The target was the abasic site processing protein from Erysipelothrix sp.

Target sequence: MMYNRFKGREKMCGRYQLIVDANQIQAHYSFIDNEFLIEPREEVYPSQKCPIITTEHTLIKANWGFDVDYSKKLIINARAETILEKDLFANNFEFHRCLIPASAFFEWKDKIKHRIEVSDRDVFVMAGVMNFTEGKPNFVVVTKAANQEMASIHDRMPVIFSDQEAYDYLHASRVMARKMLLSSDPSLSIHSEARAQMLTLF

Starting antibody Fv, numbered sequentially along each chain: VH: EVKLQQSGAELVKPGASVKLSCTASGFTFENSAMHWVKQRPGQGLEWIGRIFAASRRLKYDPKFQGKATITVDMYSNIAYLRLTSLTSEDTAVYYCGRIDEFFYLDLWGAGTTVTVSS VL: DIELTQSPSSVPVTLGESVSISCRSSTSRRNGPGPLTAYWFLQRPGQSPQLLIYYTSIKASGVSDRFSGSGSGTDFTLRISRVEAGDFGVYYCLQRFGHFTTFGSGTKLEIK

The predicted pose of the binder on its target:
């Protein structure tokens, strides 16, 4: 039954877009302290140094992904459903939660790239967790089971917060923060690049 | 190498002003924030404020509002602290420090001694 | 405003002993405790501060394993095992939250 489900699943929630700068992020999330300049990027890839918002209300850079001894691949996600039970994440989820600003995230179905954004928003935040390698900060994107809007594309999605949820996630108890991960349900707009490519032929 | 070089000791009269400098080298200055800390003789560390080098965004501890002005020269990679209306309470060592893009507060200058004496 | 109170203010220590230094944040916020973090610095006589610990428990590069940080809520601890001559000086905790940075009152570690 699970035999054919291994194909095409290695790159889940592994690409996002950030096409706003630090001032635009801070205008939206006014509680943060803007410490650095950030260049907009059409596509952000694992292992890249990316802006995140910390529990100290700072916008800093951190590397996307955890490098661990037991995996040849960079670990880029944490599953909300098991985040308190996994040794790799549990302690950091209590002390080192973060928010990951994004303009959109990308997923593929049947070789077609889809750009997914929050309805009527130019920037939003995904839930994250940090760790540290030789003093340098890293992060992973927290994922959950896809909602109905995403389910036709992929069975997982990043956890995405409203503005109030974003602030509260940074400061809640670990139990309450876990409940917030699971209860998050944003309204999404999904755009197929195959359709967009057809429109640009002209 | 990576370092912060602070200007030399200052002997100044009450009521005067002084401008201290902190020259950065060995790192990308525009990717950092610079902060200043005061330490009176025999006393603890007091945070004065910080500036983000590229954006010039500033924050001051309220007790230093009107006393301290923090600026940067992006061409020369220098952070400045200007203190005005000096009194004996301003006699202290003043340290500059850097916050890098990974949020490290690990780089400090050696400090500048300011002595306010009549 | 956050105030950081350190205790003890001074502690005499014999070489080879272990010692703990505490830092308490004055934020008794009723809107729920967030995960606060603490930074620890050592200032040796006549020197600038040296970062030891950041984010409560992460050792800075080149810092001995004899130093460890812990804590949660508003209470934080720096532990120094097997105190050496180079460990004497004043220890400061620091917190950053929102737009402000605050140092603790300091703890002097001195030879008994």
């Amino acid at each position: 039954m699970m035999y054919n489900r291994f194909k095409g699943r290695e790159k889940m929630c592994g690409r996002y877009q950030l096409i706003v700068d630090a001032n635009q992020i801070q205008a939206h999330y006014s509680f943060i302290d803007n410490e650095f300049l950030i260049e907009p990027r059409e596509e952000v890839y694992p292992s890249q140094k990316c802006p995140i918002i910390t529990t100290e209300h700072t916008l800093i850079k951190a590397n996307w992904g955890f490098d661990v001894d037991y995996s040849k691949k960079l670990i880029i996600n944490a599953r909300a459903e098991t985040i308190l039970e996994k040794d790799l994440f549990a302690n950091n989820f209590e002390f080192h939660r973060c928010l990951i600003p994004a303009s959109a995230f990308f997923e593929w179905k049947d070789k077609i790239k889809h750009r997914i954004e929050v309805s009527d928003r130019d920037v939003f935040v995904m839930a994250g967790v940090m760790n540290f390698t030789e003093g340098k900060p890293n992060f992973v994107v927290v994922t959950k089971a896809a909602n109905q809007e995403m389910a036709s594309i992929h069975d997982r999605m990043p956890v995405i917060f409203s503005d109030q949820e974003a602030y509260d996630y940074l400061h809640a108890s670990r139990v309450m923060a876990r409940k917030m991960l699971l209860s998050s349900d944003p309204s999404l707009s999904i755009h197929s690049e195959a359709r967009a490519q057809m429109l640009t032929l002209f | 190498e990576v370092k912060l070089q602070q200007s030399g000791a200052e002997l100044v009269k009450p009521g005067a002003s002084v401008k201290l400098s902190c020259t950065a080298s060995g790192f990308t200055f525009e990717n950092s924030a610079m902060h200043w800390v005061k330490q009176r003789p025999g006393q603890g560390l007091e945070w004065i404020g910080r500036i983000f080098a590229a954006s010039r965004r500033l924050k001051y501890d309220p007790k230093f509002q009107g006393k301290a002005t923090i600026t940067v020269d992006m061409y020369s990679n220098i952070a400045y602290l200007r203190l005005t209306s000096l009194t004996s309470e301003d006699t202290a060592v003043y340290y500059c420090g850097r916050i890098d893009e990974f949020f490290y507060l690990d780089l400090w200058g050696a400090g500048t001694t300011v002595t306010v004496s009549s | 405003d956050i105030e950081l109170t350190q205790s003890p203010s001074s502690v005499p220590v014999t070489l080879g002993e272990s010692v703990s230094i505490s830092c308490r944040s004055s934020t008794s916020r009723r809107n729920g405790p967030g995960p606060l973090t603490a930074y620890w610095f050592l200032q040796r006589p006549g020197q600038s501060p040296q970062l030891l610990i950041y984010y409560t428990s992460i050792k800075a590069s080149g810092v001995s394993d004899r130093f460890s940080g812990s804590g949660s809520g508003t209470d934080f601890t720096l532990r120094i095992s097997r105190v050496e001559a180079g460990d004497f000086g004043v220890y400061y905790c620091l917190q950053r939250f929102g737009h402000f940075t605050t140092f603790g009152s300091g703890t002097k570690l001195e030879i008994k």

All structures and effects on binding described here were computed, and none has been tested by experiment.

The first mutant carried light-chain F97L, and its predicted effect was positive. In CDR-L3, phenylalanine had rested against target H57; leucine kept that contact and also met target E56. A smaller, branched hydrophobic side chain may have fitted this surface more closely. The mutant became the incumbent, the best design so far and the base for further substitutions.

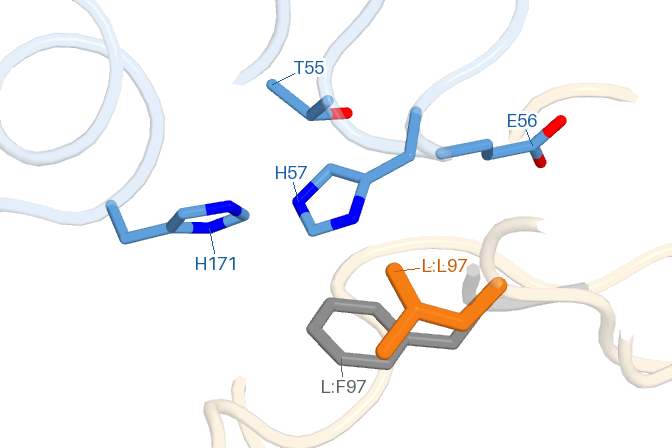
Light-chain F97L near target E56 and H57, with the old side chain gray, the new one orange and target residues blue. These views use one predicted model apiece and draw its polar contacts as dashes; the discussion ignores those that don't recur across predictions.

Heavy-chain R57Y made the modelled interaction much weaker. This CDR-H2 arginine had hydrogen-bonded to target Q26, whereas tyrosine bonded to target D33 and lay against N34. Heavy-chain F103 also lost target T58. The new contacts evidently did not compensate, perhaps because a flexible, positive side chain better suited this acidic neighborhood.

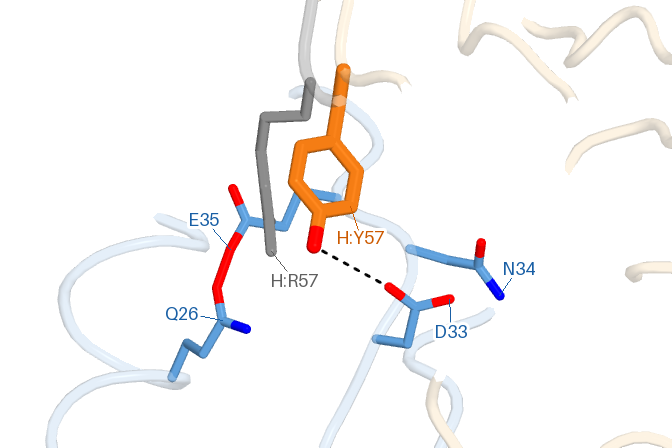
Heavy-chain R57Y with target Q26, D33, N34 and E35.

With light-chain R96V, the predicted effect was negative. The CDR-L3 arginine had only grazed target D33, E56 and T58, and valine kept just a faint contact with E56. Little direct contact was lost, so the likelier cost was the removal of a positive charge among the target's carboxylates.

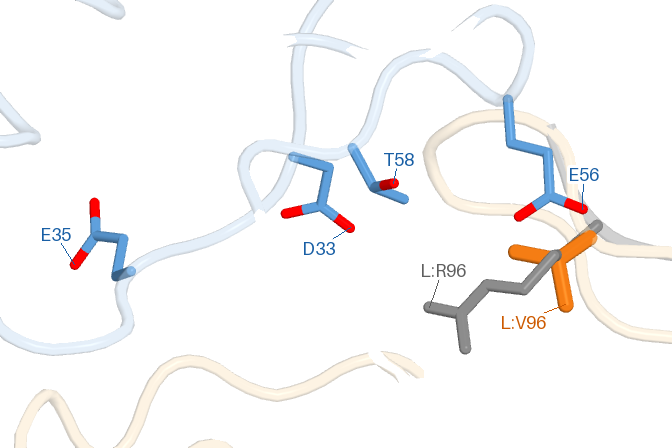
Light-chain R96V with target D33, E35, E56 and T58.

Heavy-chain S55Y/I99T together with light-chain G34V/H99G strengthened the modelled interaction. In the heavy chain, Y55 reached target L37 where serine had made no lasting contact, and T99 exchanged a faint touch on target F36 for packing against E35. Light-chain position 34 stayed clear of the target, while G99 largely released target D33.

Heavy-chain N31 also settled against target F36 and L37, bonding to the L37 backbone, although heavy-chain F103 left target T58 and I60. Better coverage of the hydrophobic F36–L37 pair may have helped, but no substitution could be credited alone. All four passed into the new incumbent.

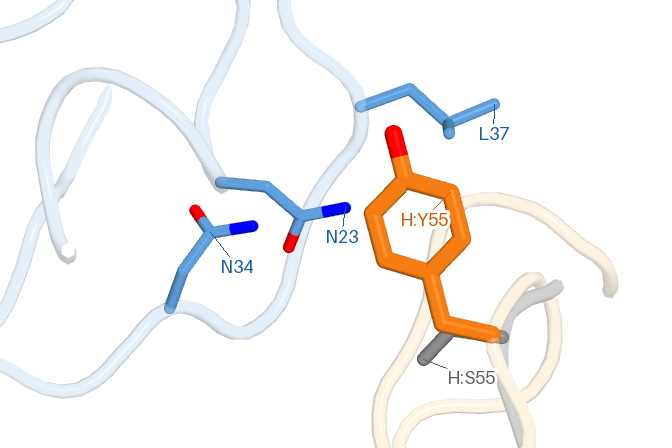
Heavy-chain S55Y with target N23, N34 and L37.

The predicted effect of heavy-chain Y55Q/F103V with light-chain Y55D/L97V was strongly negative. Heavy-chain Q55 still met target L37, but V103 lost the phenylalanine's packing against target G135 and K136, and N31 left target F36 and L37. Light-chain D55 kept target F132 and gained H96, yet both it and light-chain V97 lost target E56. Reduced packing and an added acid near E56 were plausible causes.

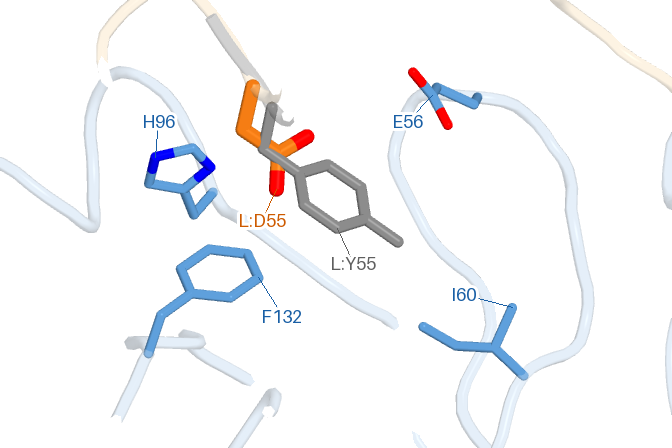
Light-chain Y55D with target E56, I60, H96 and F132.

Heavy-chain E30R/N31Q/F52N plus light-chain T37S left the modelled interaction essentially unchanged. Heavy-chain position 30 remained peripheral, Q31 loosened from target F36 and L37, and N52 traded broad aromatic packing for a bond to the target N34 backbone, keeping contact with E35. Light-chain S37 preserved the hydroxyl bond to target E56. Gains elsewhere, including a salt bridge from heavy-chain E101 to target K49, may have offset reduced contact with target K61. The incumbent was retained.

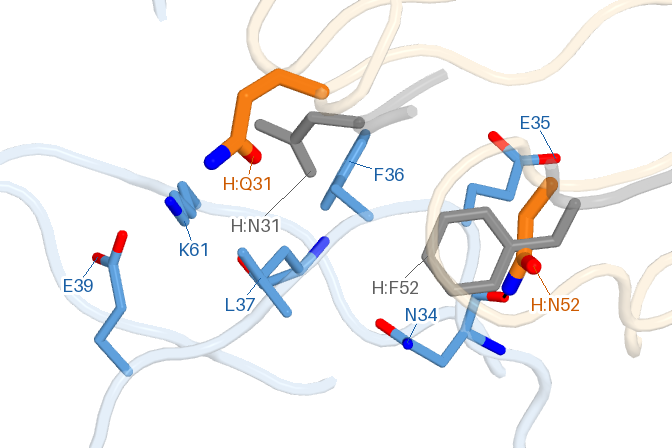
Heavy-chain F52N and N31Q with target N34, E35, F36, L37 and K61.

For light-chain G98A, the predicted effect was neutral. This CDR-L3 residue bonded to target E56 from backbone to backbone, which alanine could do as well as glycine. Light-chain Y55 lost its contact with E56 at no evident cost.

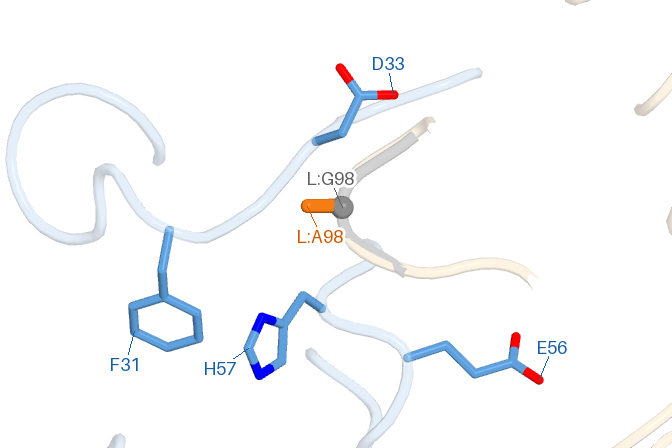
Light-chain G98A with target F31, D33, E56 and H57.

The modelled interaction became far weaker with heavy-chain N31S/S32D and light-chain L97G/G99A. Heavy-chain S31 lost the asparagine's packing and backbone bond at target L37, while D32 put a carboxylate near target E35. Light-chain G97 had no side chain to fill the space against target E56 and H57, and A99 made no lasting contact. Heavy-chain F52, T99 and E101 also shed packing along target E35–L37. Lost packing and charge repulsion could both have contributed.

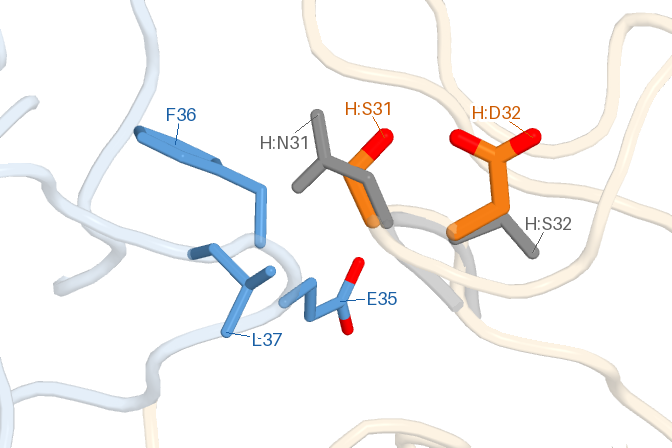
Heavy-chain N31S and S32D with target E35, F36 and L37.

Combining heavy-chain N31V/Y55L/R57S with light-chain Y39N had a negative predicted effect. Heavy-chain L55 kept target L37 and added N34, but V31 lost the L37 backbone bond, and S57 lacked the bonds that arginine made in this incumbent to target N23 and the N34 backbone. Light-chain N39 scarcely reached target E56, and light-chain T37 and Y55 lost it too. Polar contacts thus thinned in separate regions, leaving the cause unresolved.

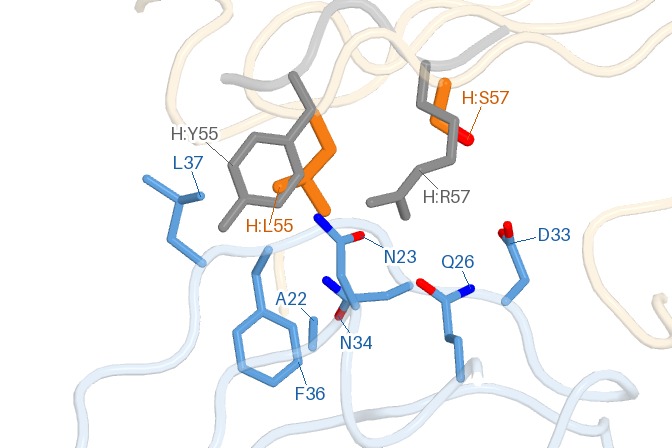
Heavy-chain Y55L and R57S with target N23, Q26, D33, N34 and L37.

On its own, heavy-chain N31E weakened the modelled interaction. Glutamate in CDR-H1 still touched target L37 but lost F36 and the backbone hydrogen bond, and heavy-chain F52 slipped off L37. Since glutamine had been tolerated here, albeit alongside other substitutions, negative charge near target E35 seemed a likelier problem than length.

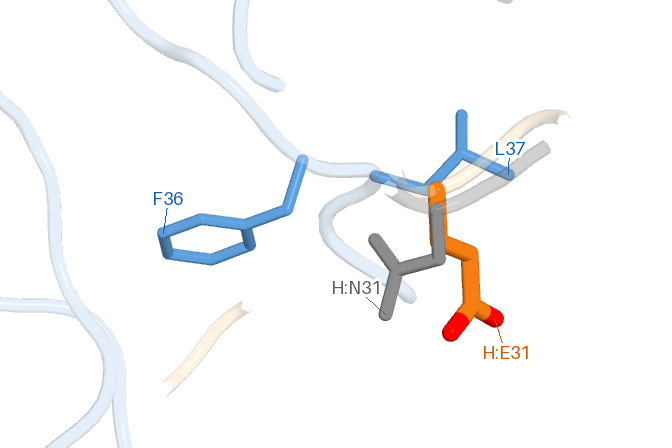
Heavy-chain N31E with target F36 and L37.

Heavy-chain F52Q/Y104L with light-chain P33I/G98F produced no clear change in predicted binding. Heavy-chain Q52 narrowed its contacts to target E35, bonding to its backbone, and L104 gave up only a marginal contact. Light-chain I33 reached target H171, while light-chain F98 kept its backbone bond and nestled against target F31, H57 and Y167. That added packing may have been cancelled by losses elsewhere, including those of light-chain T37 and Y55 at target E56.

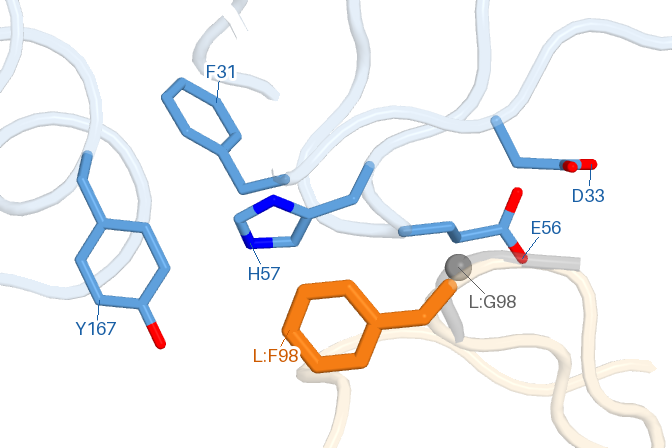
Light-chain G98F with target F31, D33, E56, H57 and Y167.

Light-chain P33N was likewise neutral in its predicted effect. Proline in CDR-L1 had brushed target Y167, and asparagine formed a hydrogen bond to it. At the rim of an interface, such a bond may merely replace one to water.

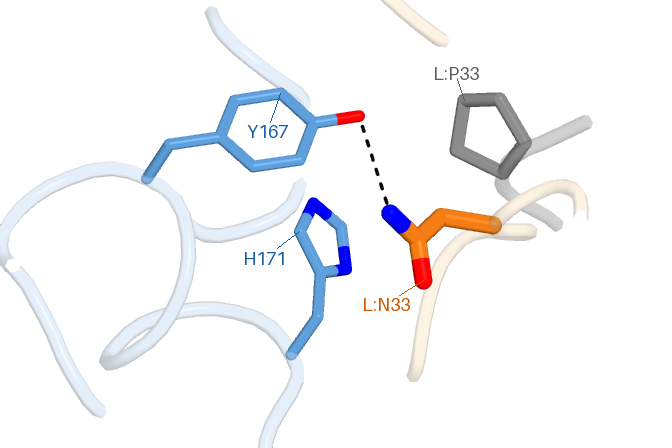
Light-chain P33N with target Y167 and H171.

After heavy-chain F52H, the modelled interaction was about as strong as before. Phenylalanine had spanned target N34 through L37; histidine kept E35 and bonded to target D33 and the N34 backbone. Heavy-chain N31 lost its hold on target F36 and L37. Polar bonding apparently could stand in for hydrophobic coverage here.

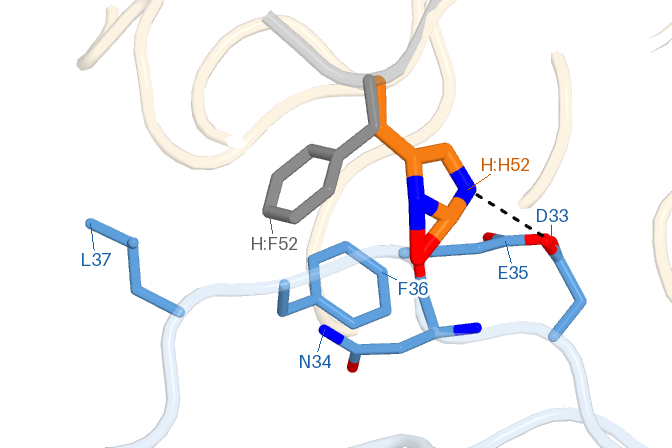
Heavy-chain F52H with target D33, N34, E35, F36 and L37.

Shortening a CDR-L2 side chain through light-chain I58A made no appreciable difference to predicted binding. Alanine still touched target F132, suggesting that the extra bulk of isoleucine contributed little.

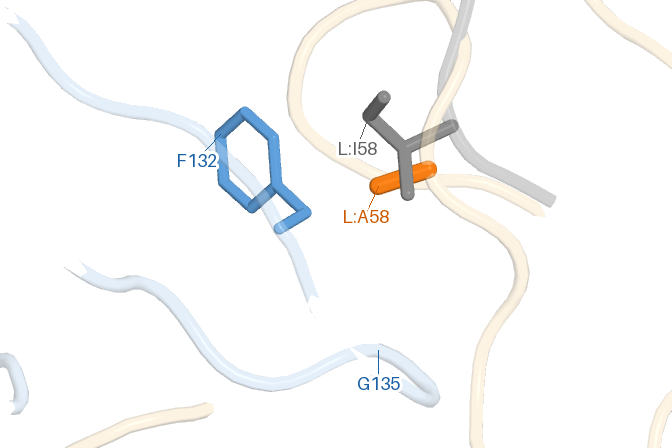
Light-chain I58A with target F132 and G135.

A negative predicted effect followed heavy-chain Y55F/F103Y with light-chain Y39F/Y55V. Heavy-chain F55 kept target L37 and added N23, but Y103 withdrew from target G135 and only skimmed K136. Light-chain F39 remained against target E56 without a hydroxyl to bond to it, and light-chain V55 kept target F132 but lost E56. Poorer support of that glutamate was one possible explanation, and the retreat of heavy-chain position 103 another.

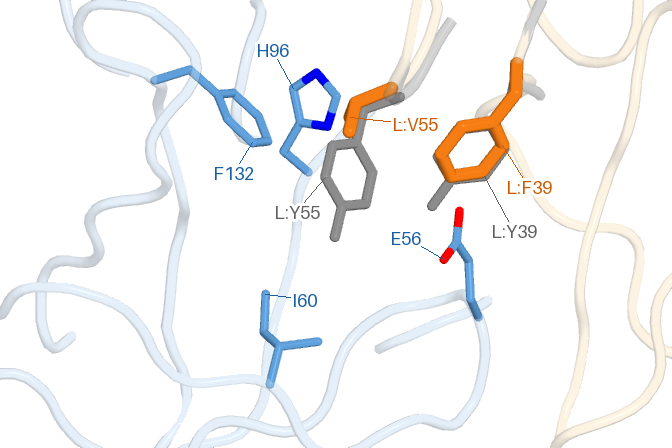
Light-chain Y55V and Y39F with target E56, I60, H96 and F132.

Heavy-chain N31D/F52L/R57N/F102V gave a weaker modelled interaction. Among these residues, D31 lost the bond to the target L37 backbone, L52 covered only target N34 and E35, and N57 made no persistent contact. In CDR-H3, V102 kept target P137 but lost K49 and K61. Heavy-chain E101 gained a salt bridge to target K49, while heavy-chain R50 lost one to target E35. Shorter side chains and a more negative surface probably both counted against the mutant.

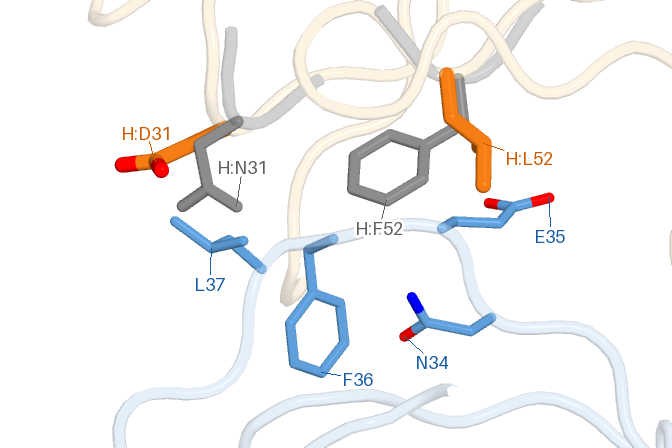
Heavy-chain F52L and N31D with target N34, E35, F36 and L37.

The best design overall was the incumbent carrying heavy-chain S55Y/I99T and light-chain G34V/F97L/H99G. Its interface was modelled with confidence, and its predicted binding was stronger than that of the starting antibody.

Final sequence: VH: EVKLQQSGAELVKPGASVKLSCTASGFTFENSAMHWVKQRPGQGLEWIGRIFAAYRRLKYDPKFQGKATITVDMYSNIAYLRLTSLTSEDTAVYYCGRTDEFFYLDLWGAGTTVTVSS VL: DIELTQSPSSVPVTLGESVSISCRSSTSRRNGPVPLTAYWFLQRPGQSPQLLIYYTSIKASGVSDRFSGSGSGTDFTLRISRVEAGDFGVYYCLQRLGGFTTFGSGTKLEIK

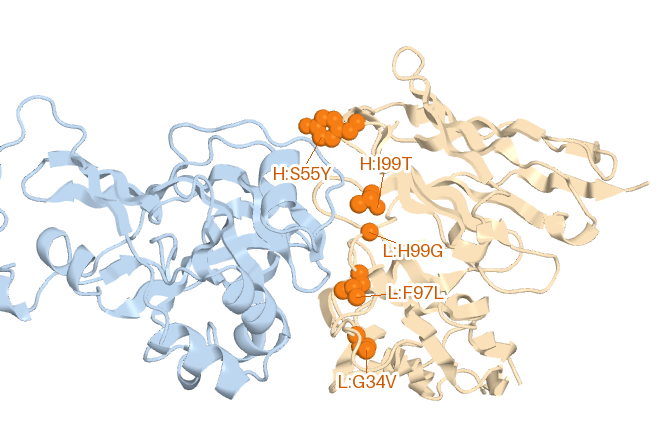
The final complex, with the target pale blue, the antibody pale orange and side chains differing from the start as orange spheres.

Taken together, the predictions favored positive charge and hydrogen-bond donors facing the acidic target residues D33, E35 and E56. Arginines served this region at heavy-chain 50 and 57 and light-chain 96, and the latter two each suffered when replaced alone. Target E56 was further held by hydroxyls at light-chain 37 and 39 and the backbone of light-chain 98, with leucine preferred to phenylalanine at light-chain 97. Target F36 and L37 were met by a neutral amide at heavy-chain 31, with tyrosine at heavy-chain 55 against L37.

The favored design also kept aromatics at light-chain 54 and 55 against target F132, phenylalanines at heavy-chain 102 and 103 along target G135–P137, and heavy-chain E101 paired with target K61, although none of these was tested alone. Heavy-chain 52 and light-chain 33, 58 and 98 tolerated change without gain. The predictions argued against removing the arginines, adding acids near the target's carboxylates, and, on the evidence of combined substitutions, trimming the side chains that packed around target E56, H57 and G135–P137.